Fitting a nanobody to an acyl carrier protein

How does a binder grip a surface where oily and charged groups sit side by side? Burying hydrocarbon is generally favorable, but stripping water from a charge is costly unless a polar partner takes its place. Our target, an acyl carrier protein from Burkholderia pseudomallei, poses this problem across a site made of helices and loops. Every structure and binding effect we discuss is computed, and none is measured.

Here is the target: SASPAASPPQPGDAPAPARLHAYLRDKLSQVLKLPPERIETDASFASYGVDSIMAMALITALEKELGSLPKTLFFEHESIEELGEYLLERQGQERACHASNV

And here is the starting nanobody: QVQLVESGGGLVQPRGSLRLSCAASGFTSSILEMSWYRQAPGKEREMVSTINKSSGSTNYSDSVKGRFTISRDNAKNTVYLHMNSLKPEDTAVYYCNAFSLGEDPWGQGTQVTVSS

Residues are numbered sequentially along each chain, without an antibody numbering scheme. Every replacement is in the binder, whose recognition loops are CDR1, CDR2 and CDR3. Each mutant is built on, and compared with, the best design so far, which we call the baseline.

Mutant 1. We begin with lysine in place of Leu32 in CDR1 and tyrosine in place of Asn97 in CDR3. On this prediction, the pair would make binding weaker. Neither the start nor the mutant can be placed reliably on the target, so contacts cannot tell us why. The start remains the baseline.

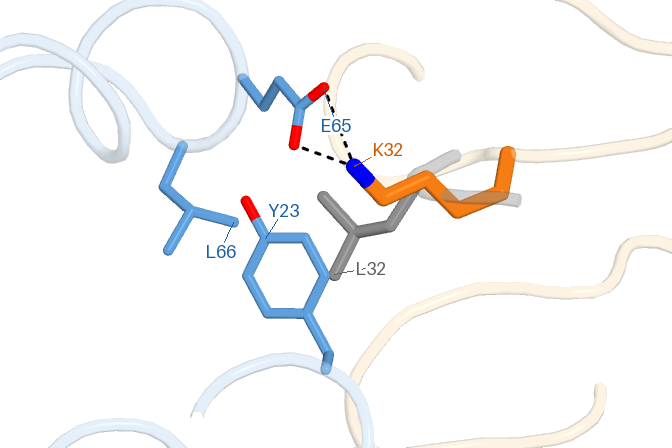
Lysine in place of Leu32, with the old side chain in gray, the new one in orange, and target residues Tyr23, Glu65 and Leu66 in blue. Only one of the repeated predictions is pictured each time, with dashes for its possible hydrogen bonds; a bond that most other predictions lack is treated as absent in the text.

Mutant 2. Benchmarked against the baseline, a CDR3 with isoleucine in place of Leu101 and asparagine in place of Gly102 ranks lower for predicted binding. One replacement moves a branch toward the backbone, and the other removes a flexible glycine. Again we have no trustworthy geometry to explain the result, and neither is kept.

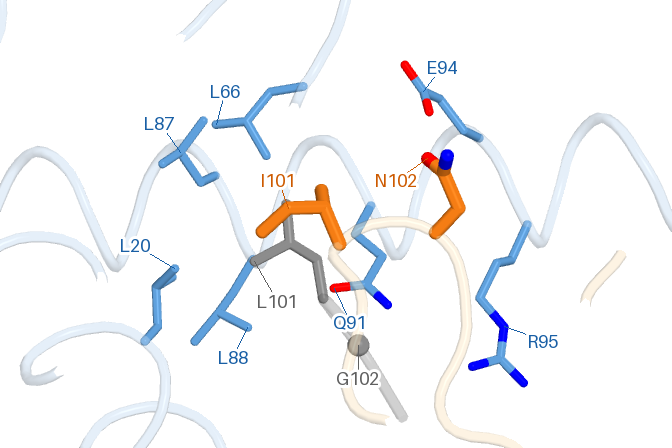
Isoleucine in place of Leu101 and asparagine in place of Gly102, with target residues including Leu20, Leu66, Leu87 and Arg95.

Mutant 3. Leucine in place of Asn52, in CDR2, produces far tighter predicted binding than the baseline. A definite binding arrangement now emerges, with Leu52 resting against Asp26 on a target helix. Leucine is close to asparagine in size but has no amide to dehydrate, so it may be easier to bury there. This mutant becomes the baseline.

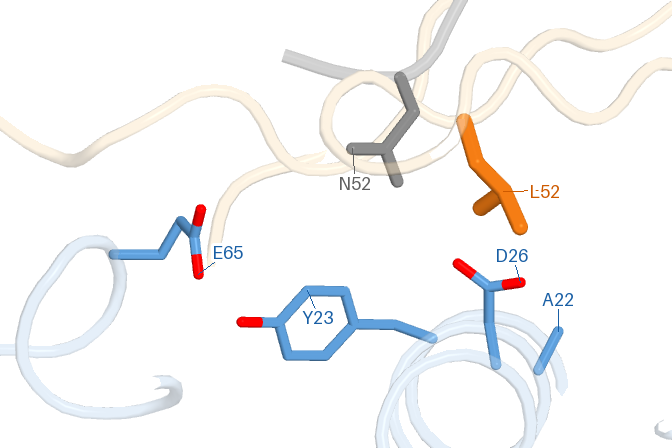
Leucine in place of Asn52, with target residues Ala22, Tyr23, Asp26 and Glu65.

Mutant 4. Across CDR1 and CDR3, isoleucine in place of Leu32 with leucine in place of Phe99 greatly weakens modelled binding. In the baseline, Leu32 nestles against the target's Tyr23, Glu65 and Leu66, while Phe99 covers the target's Ala16, Arg19 and Leu20. The mutant has no dependable placement. Both new residues are still hydrophobic, which suggests that shape matters at one position or both. We keep the baseline.

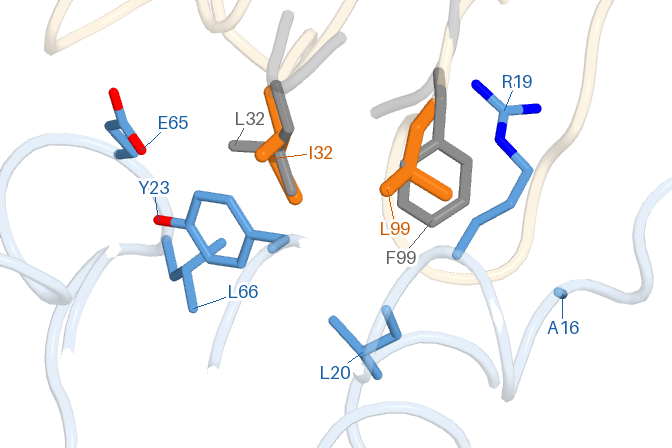
Isoleucine in place of Leu32 and leucine in place of Phe99, with target residues Ala16, Arg19, Leu20, Tyr23, Glu65 and Leu66.

Mutant 5. Now take valine in place of Ser30 in CDR1 and histidine in place of Ser54 in CDR2. On this prediction, they would make binding much weaker. Ser30 hydrogen-bonds to the backbone of target Glu65, and Ser54 to target Lys27, but after the change the docking is uncertain. Valine lacks a hydroxyl and histidine needs more room. Either could contribute, and both are dropped.

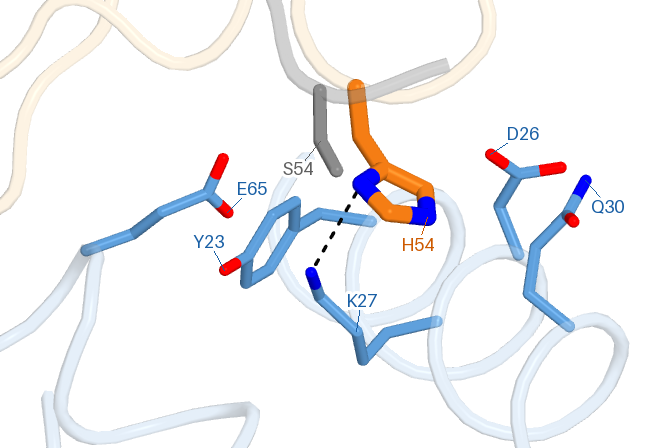
Histidine in place of Ser54, with target residues Tyr23, Asp26, Lys27, Gln30 and Glu65.

Mutant 6. Set against the baseline, the mutant with lysine in place of Ser30 and tyrosine in place of Leu52 ranks far lower for computed binding. Lys30 gives up the bond to target Glu65 and finds no lasting partner. Tyr52 lies against target Tyr23 and Asp26, and the nanobody shifts. Its Ser57 gains a hydrogen bond to target Asp26, but its framework loses ground: Tyr37 leaves target Asp13 and Ala14, and Arg45 leaves target Ser7. The bulky ring may displace the binder, though the lysine could share responsibility. Neither goes forward.

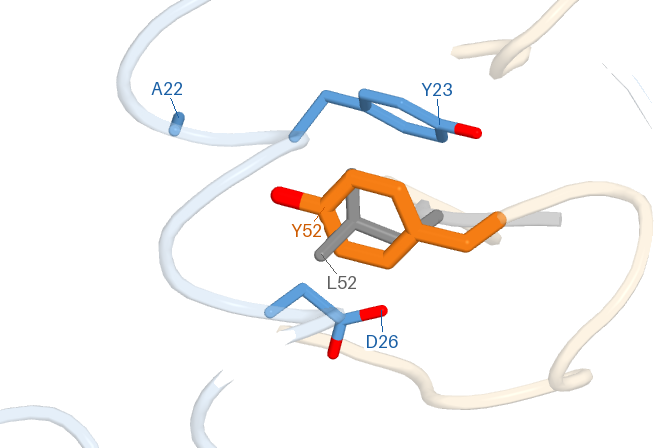
Tyrosine in place of Leu52, with target residues Ala22, Tyr23 and Asp26.

Mutant 7. Leucine in place of Ser35, in CDR1, produces much looser predicted binding than the baseline. The serine hydrogen-bonds to the target's Arg19, and with leucine no convincing complex emerges. A likely reading is that a larger, nonpolar side chain crowds the arginine while depriving it of a partner. Ser35 stays.

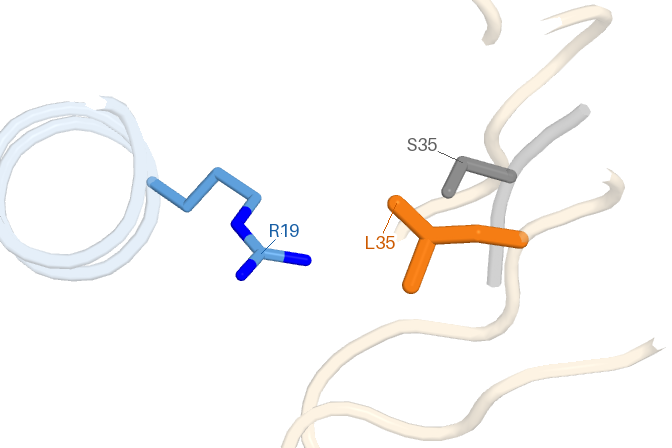
Leucine in place of Ser35, with target residue Arg19.

Mutant 8. Within CDR1, tyrosine in place of Ser30 with glutamate in place of Ser35 sharply weakens modelled binding. The serines bond to the target's Glu65 backbone and Arg19 respectively, whereas the mutant cannot be positioned with confidence. Glutamate could in principle pair with arginine, but it may be too long for this spot. The accompanying tyrosine leaves that question open, and the baseline stands.

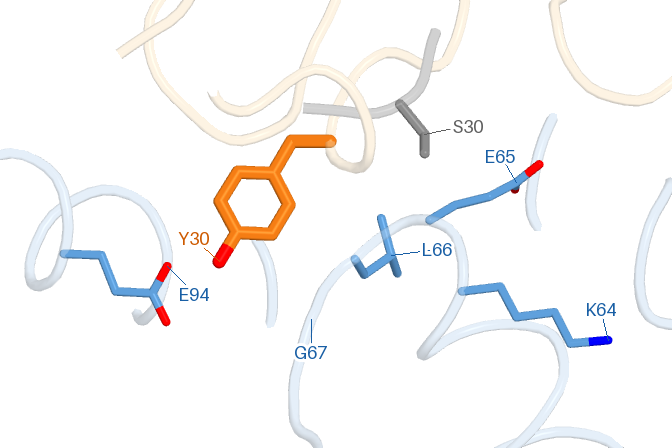
Tyrosine in place of Ser30, with target residues Lys64, Glu65, Leu66, Gly67 and Glu94.

Mutant 9. On this prediction, tyrosine in place of Phe99 in CDR3 would make binding far weaker. The ring still lies against target Arg19 and Leu20, and it even gains a hydrogen bond to the backbone of target Ala16. But the nanobody moves, separating its Tyr37 from target Asp13 and Ala14, and its Arg45 from target Ser7. Accommodating the added hydroxyl apparently costs more elsewhere than it earns locally. We retain phenylalanine.

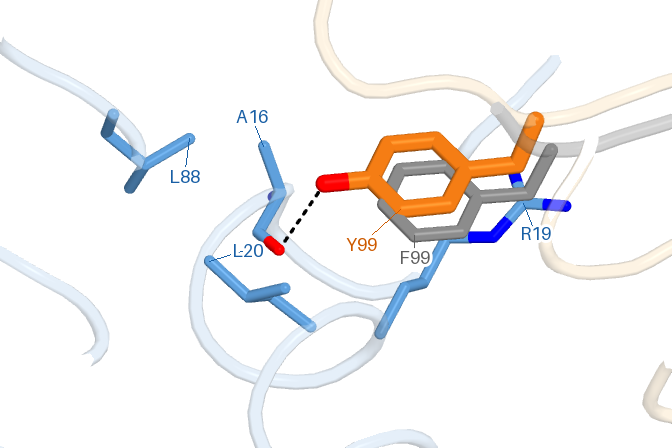
Tyrosine in place of Phe99, with target residues Ala16, Arg19, Leu20 and Leu88.

Mutant 10. Benchmarked against the baseline, the mutant carrying isoleucine in place of Ser54 and leucine in place of Phe99 ranks far lower for predicted binding. It lacks both the hydroxyl that bonds to target Lys27 and the flat ring that meets target Ala16, Arg19 and Leu20. Its placement is unresolved, so we cannot separate those losses. The baseline is unchanged.

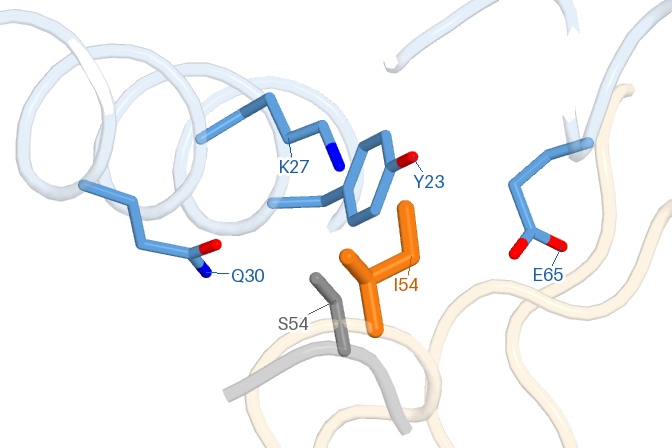
Isoleucine in place of Ser54, with target residues Tyr23, Lys27, Gln30 and Glu65.

Mutant 11. Arginine in place of Ser30 in CDR1, together with arginine in place of Lys53 in CDR2, produces tighter computed binding than the baseline. Arg30 gives up serine's hydrogen bond but lies along both Glu65 and Leu66 of the target. Position 53 has no persistent contact before or after. Elsewhere, binder Arg45 loses its bond to the backbone of target Pro8, and binder Asp104 its salt bridge with target Arg19. Broader packing and positive charge near a glutamate may help, but the contacts explain the gain only partly. Both arginines enter the baseline.

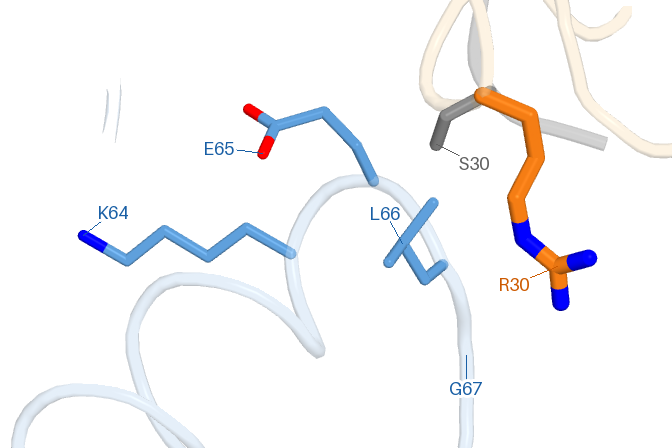
Arginine in place of Ser30, with target residues Lys64, Glu65, Leu66 and Gly67.

Mutant 12. In CDR2, serine in place of Leu52 with lysine in place of Arg53 greatly weakens predicted binding. The complex is no longer well defined. Since Leu52 presses on target Asp26 while Arg53 has no regular partner, the leucine is the likelier loss. That fits the earlier comparison with asparagine, another polar residue at position 52. We discard both replacements.

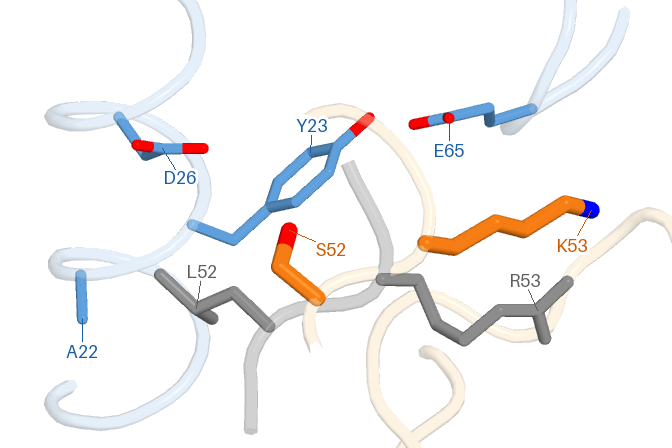
Serine in place of Leu52 and lysine in place of Arg53, with target residues Ala22, Tyr23, Asp26 and Glu65.

Mutant 13. Consider isoleucine in place of both Leu32 and Ser54. On this prediction, binding would be much weaker. In the baseline, Leu32 fits against target Tyr23, Glu65 and Leu66, and Ser54 now hydrogen-bonds to target Lys27 and Gln30. The mutant finds no reliable orientation, perhaps because branching near the backbone spoils the fit, or because the hydroxyl is missed. Neither replacement is isolated here, and neither is kept.

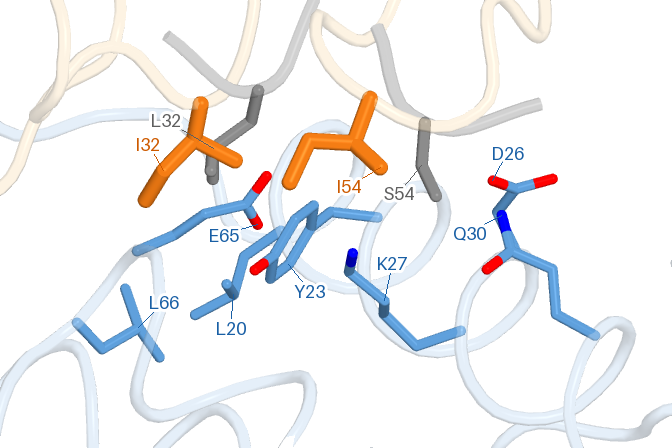
Isoleucine in place of Leu32 and Ser54, with target residues including Tyr23, Lys27, Gln30, Glu65 and Leu66.

Mutant 14. Compared with the baseline, a CDR3 with leucine in place of Phe99 and tyrosine in place of Glu103 ranks far lower for modelled binding. Glu103 only grazes target Arg95, whereas Phe99 sits against target Ala16, Arg19 and Leu20. Suspicion therefore falls on losing phenylalanine, although without a credible mutant complex we cannot clear the tyrosine. The baseline holds.

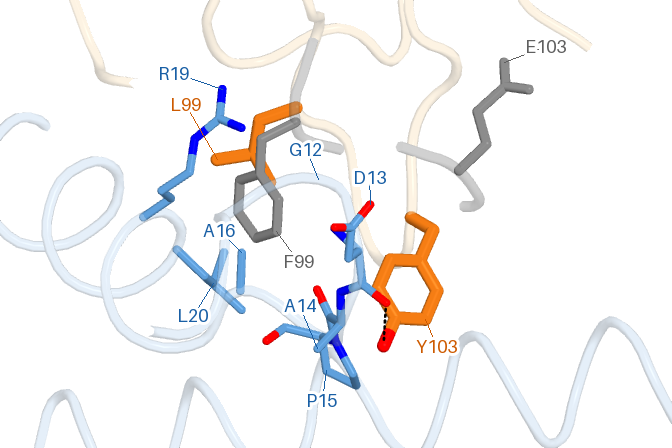
Leucine in place of Phe99 and tyrosine in place of Glu103, with target residues including Asp13, Ala14, Ala16, Arg19 and Leu20.

Mutant 15. Valine in place of Ser55 in CDR2, combined with leucine in place of Phe99, produces far looser predicted binding than the baseline. Ser55 hydrogen-bonds to target Asp26 through its backbone and side chain, while the mutant's contacts are too uncertain to read. Every mutant with Leu99 has fared badly, so this tells us little about valine itself. Both are set aside.

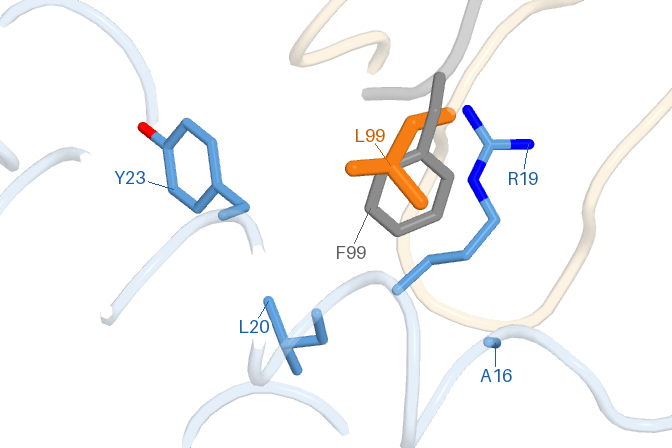
Leucine in place of Phe99, with target residues Ala16, Arg19, Leu20 and Tyr23.

Mutant 16. Across CDR2 and CDR3, methionine in place of Ser55 with serine in place of Gly102 strengthens predicted binding. Met55 loses the hydroxyl's bond to target Asp26 but keeps the backbone bond, and it stretches over target Asp26, Ser29 and Gln30. The binder's Ser54 and Ser57 now bond to that aspartate, although Ser54 gives up its bond to target Lys27. Binder Arg53 comes to rest on target Glu65, and Ser102 preserves glycine's backbone bond to target Arg95. Plausibly, methionine adds packing while its neighbors take over the polar work, but the credit belongs to the pair. Both are carried forward.

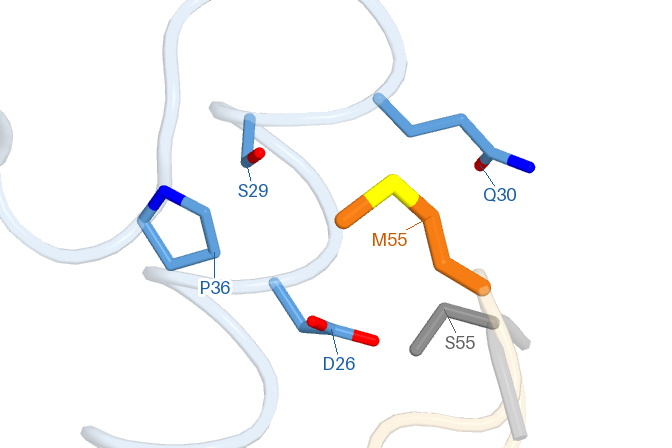
Methionine in place of Ser55, with target residues Asp26, Ser29, Gln30 and Pro36.

That mutant is the best design overall, differing from the start by Arg30, Leu52, Arg53, Met55 and Ser102. Its predicted binding is far better than the start's, and its interface is modelled with confidence.

Here is its sequence: QVQLVESGGGLVQPRGSLRLSCAASGFTSRILEMSWYRQAPGKEREMVSTILRSMGSTNYSDSVKGRFTISRDNAKNTVYLHMNSLKPEDTAVYYCNAFSLSEDPWGQGTQVTVSS

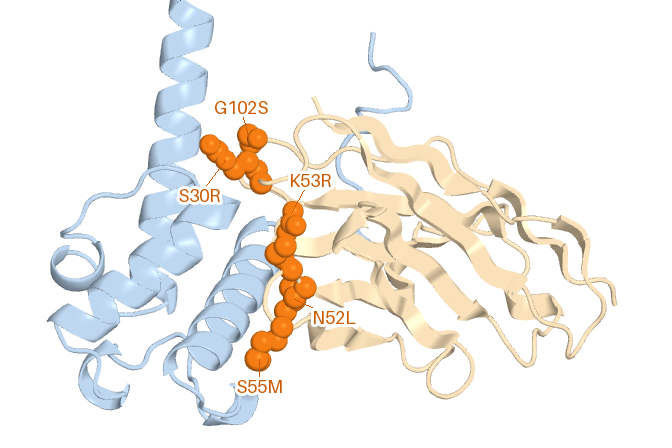
The whole final complex, with the target in pale blue, the binder in pale orange, and side chains that differ from the start as orange spheres.

So what does this target want? The predictions favor nonpolar side chains of particular shapes against its helices. The clearest cases are the binder's Leu52, against target Ala22 and Asp26, and Phe99, against target Ala16, Arg19 and Leu20. Paired replacements give less direct support for keeping binder Leu32 and Leu101, which both meet target Leu66, and for long, flexible side chains at binder positions 30 and 55, specifically arginine and methionine.

They also favor polar partners for the target's charges. In the final model, target Arg19 is held by the binder's Glu33, Ser35 and Asn97, target Asp26 by CDR2 serines and backbone, and target Arg95 by the CDR3 backbone. The binder's framework residues Tyr37, Glu44, Arg45 and Trp106 engage the target loop from Gln10 to Ala14.

The predictions argue against small polar residues at binder position 52, leucine at 35 and tyrosine at 99. More tentatively, they disfavor leucine at 99, tyrosine at 52, isoleucine at 32 and bulky residues at 54. And they favor judging any new contact by what happens to the whole interface, since a local gain can come with a shift that pulls the framework away from its partners.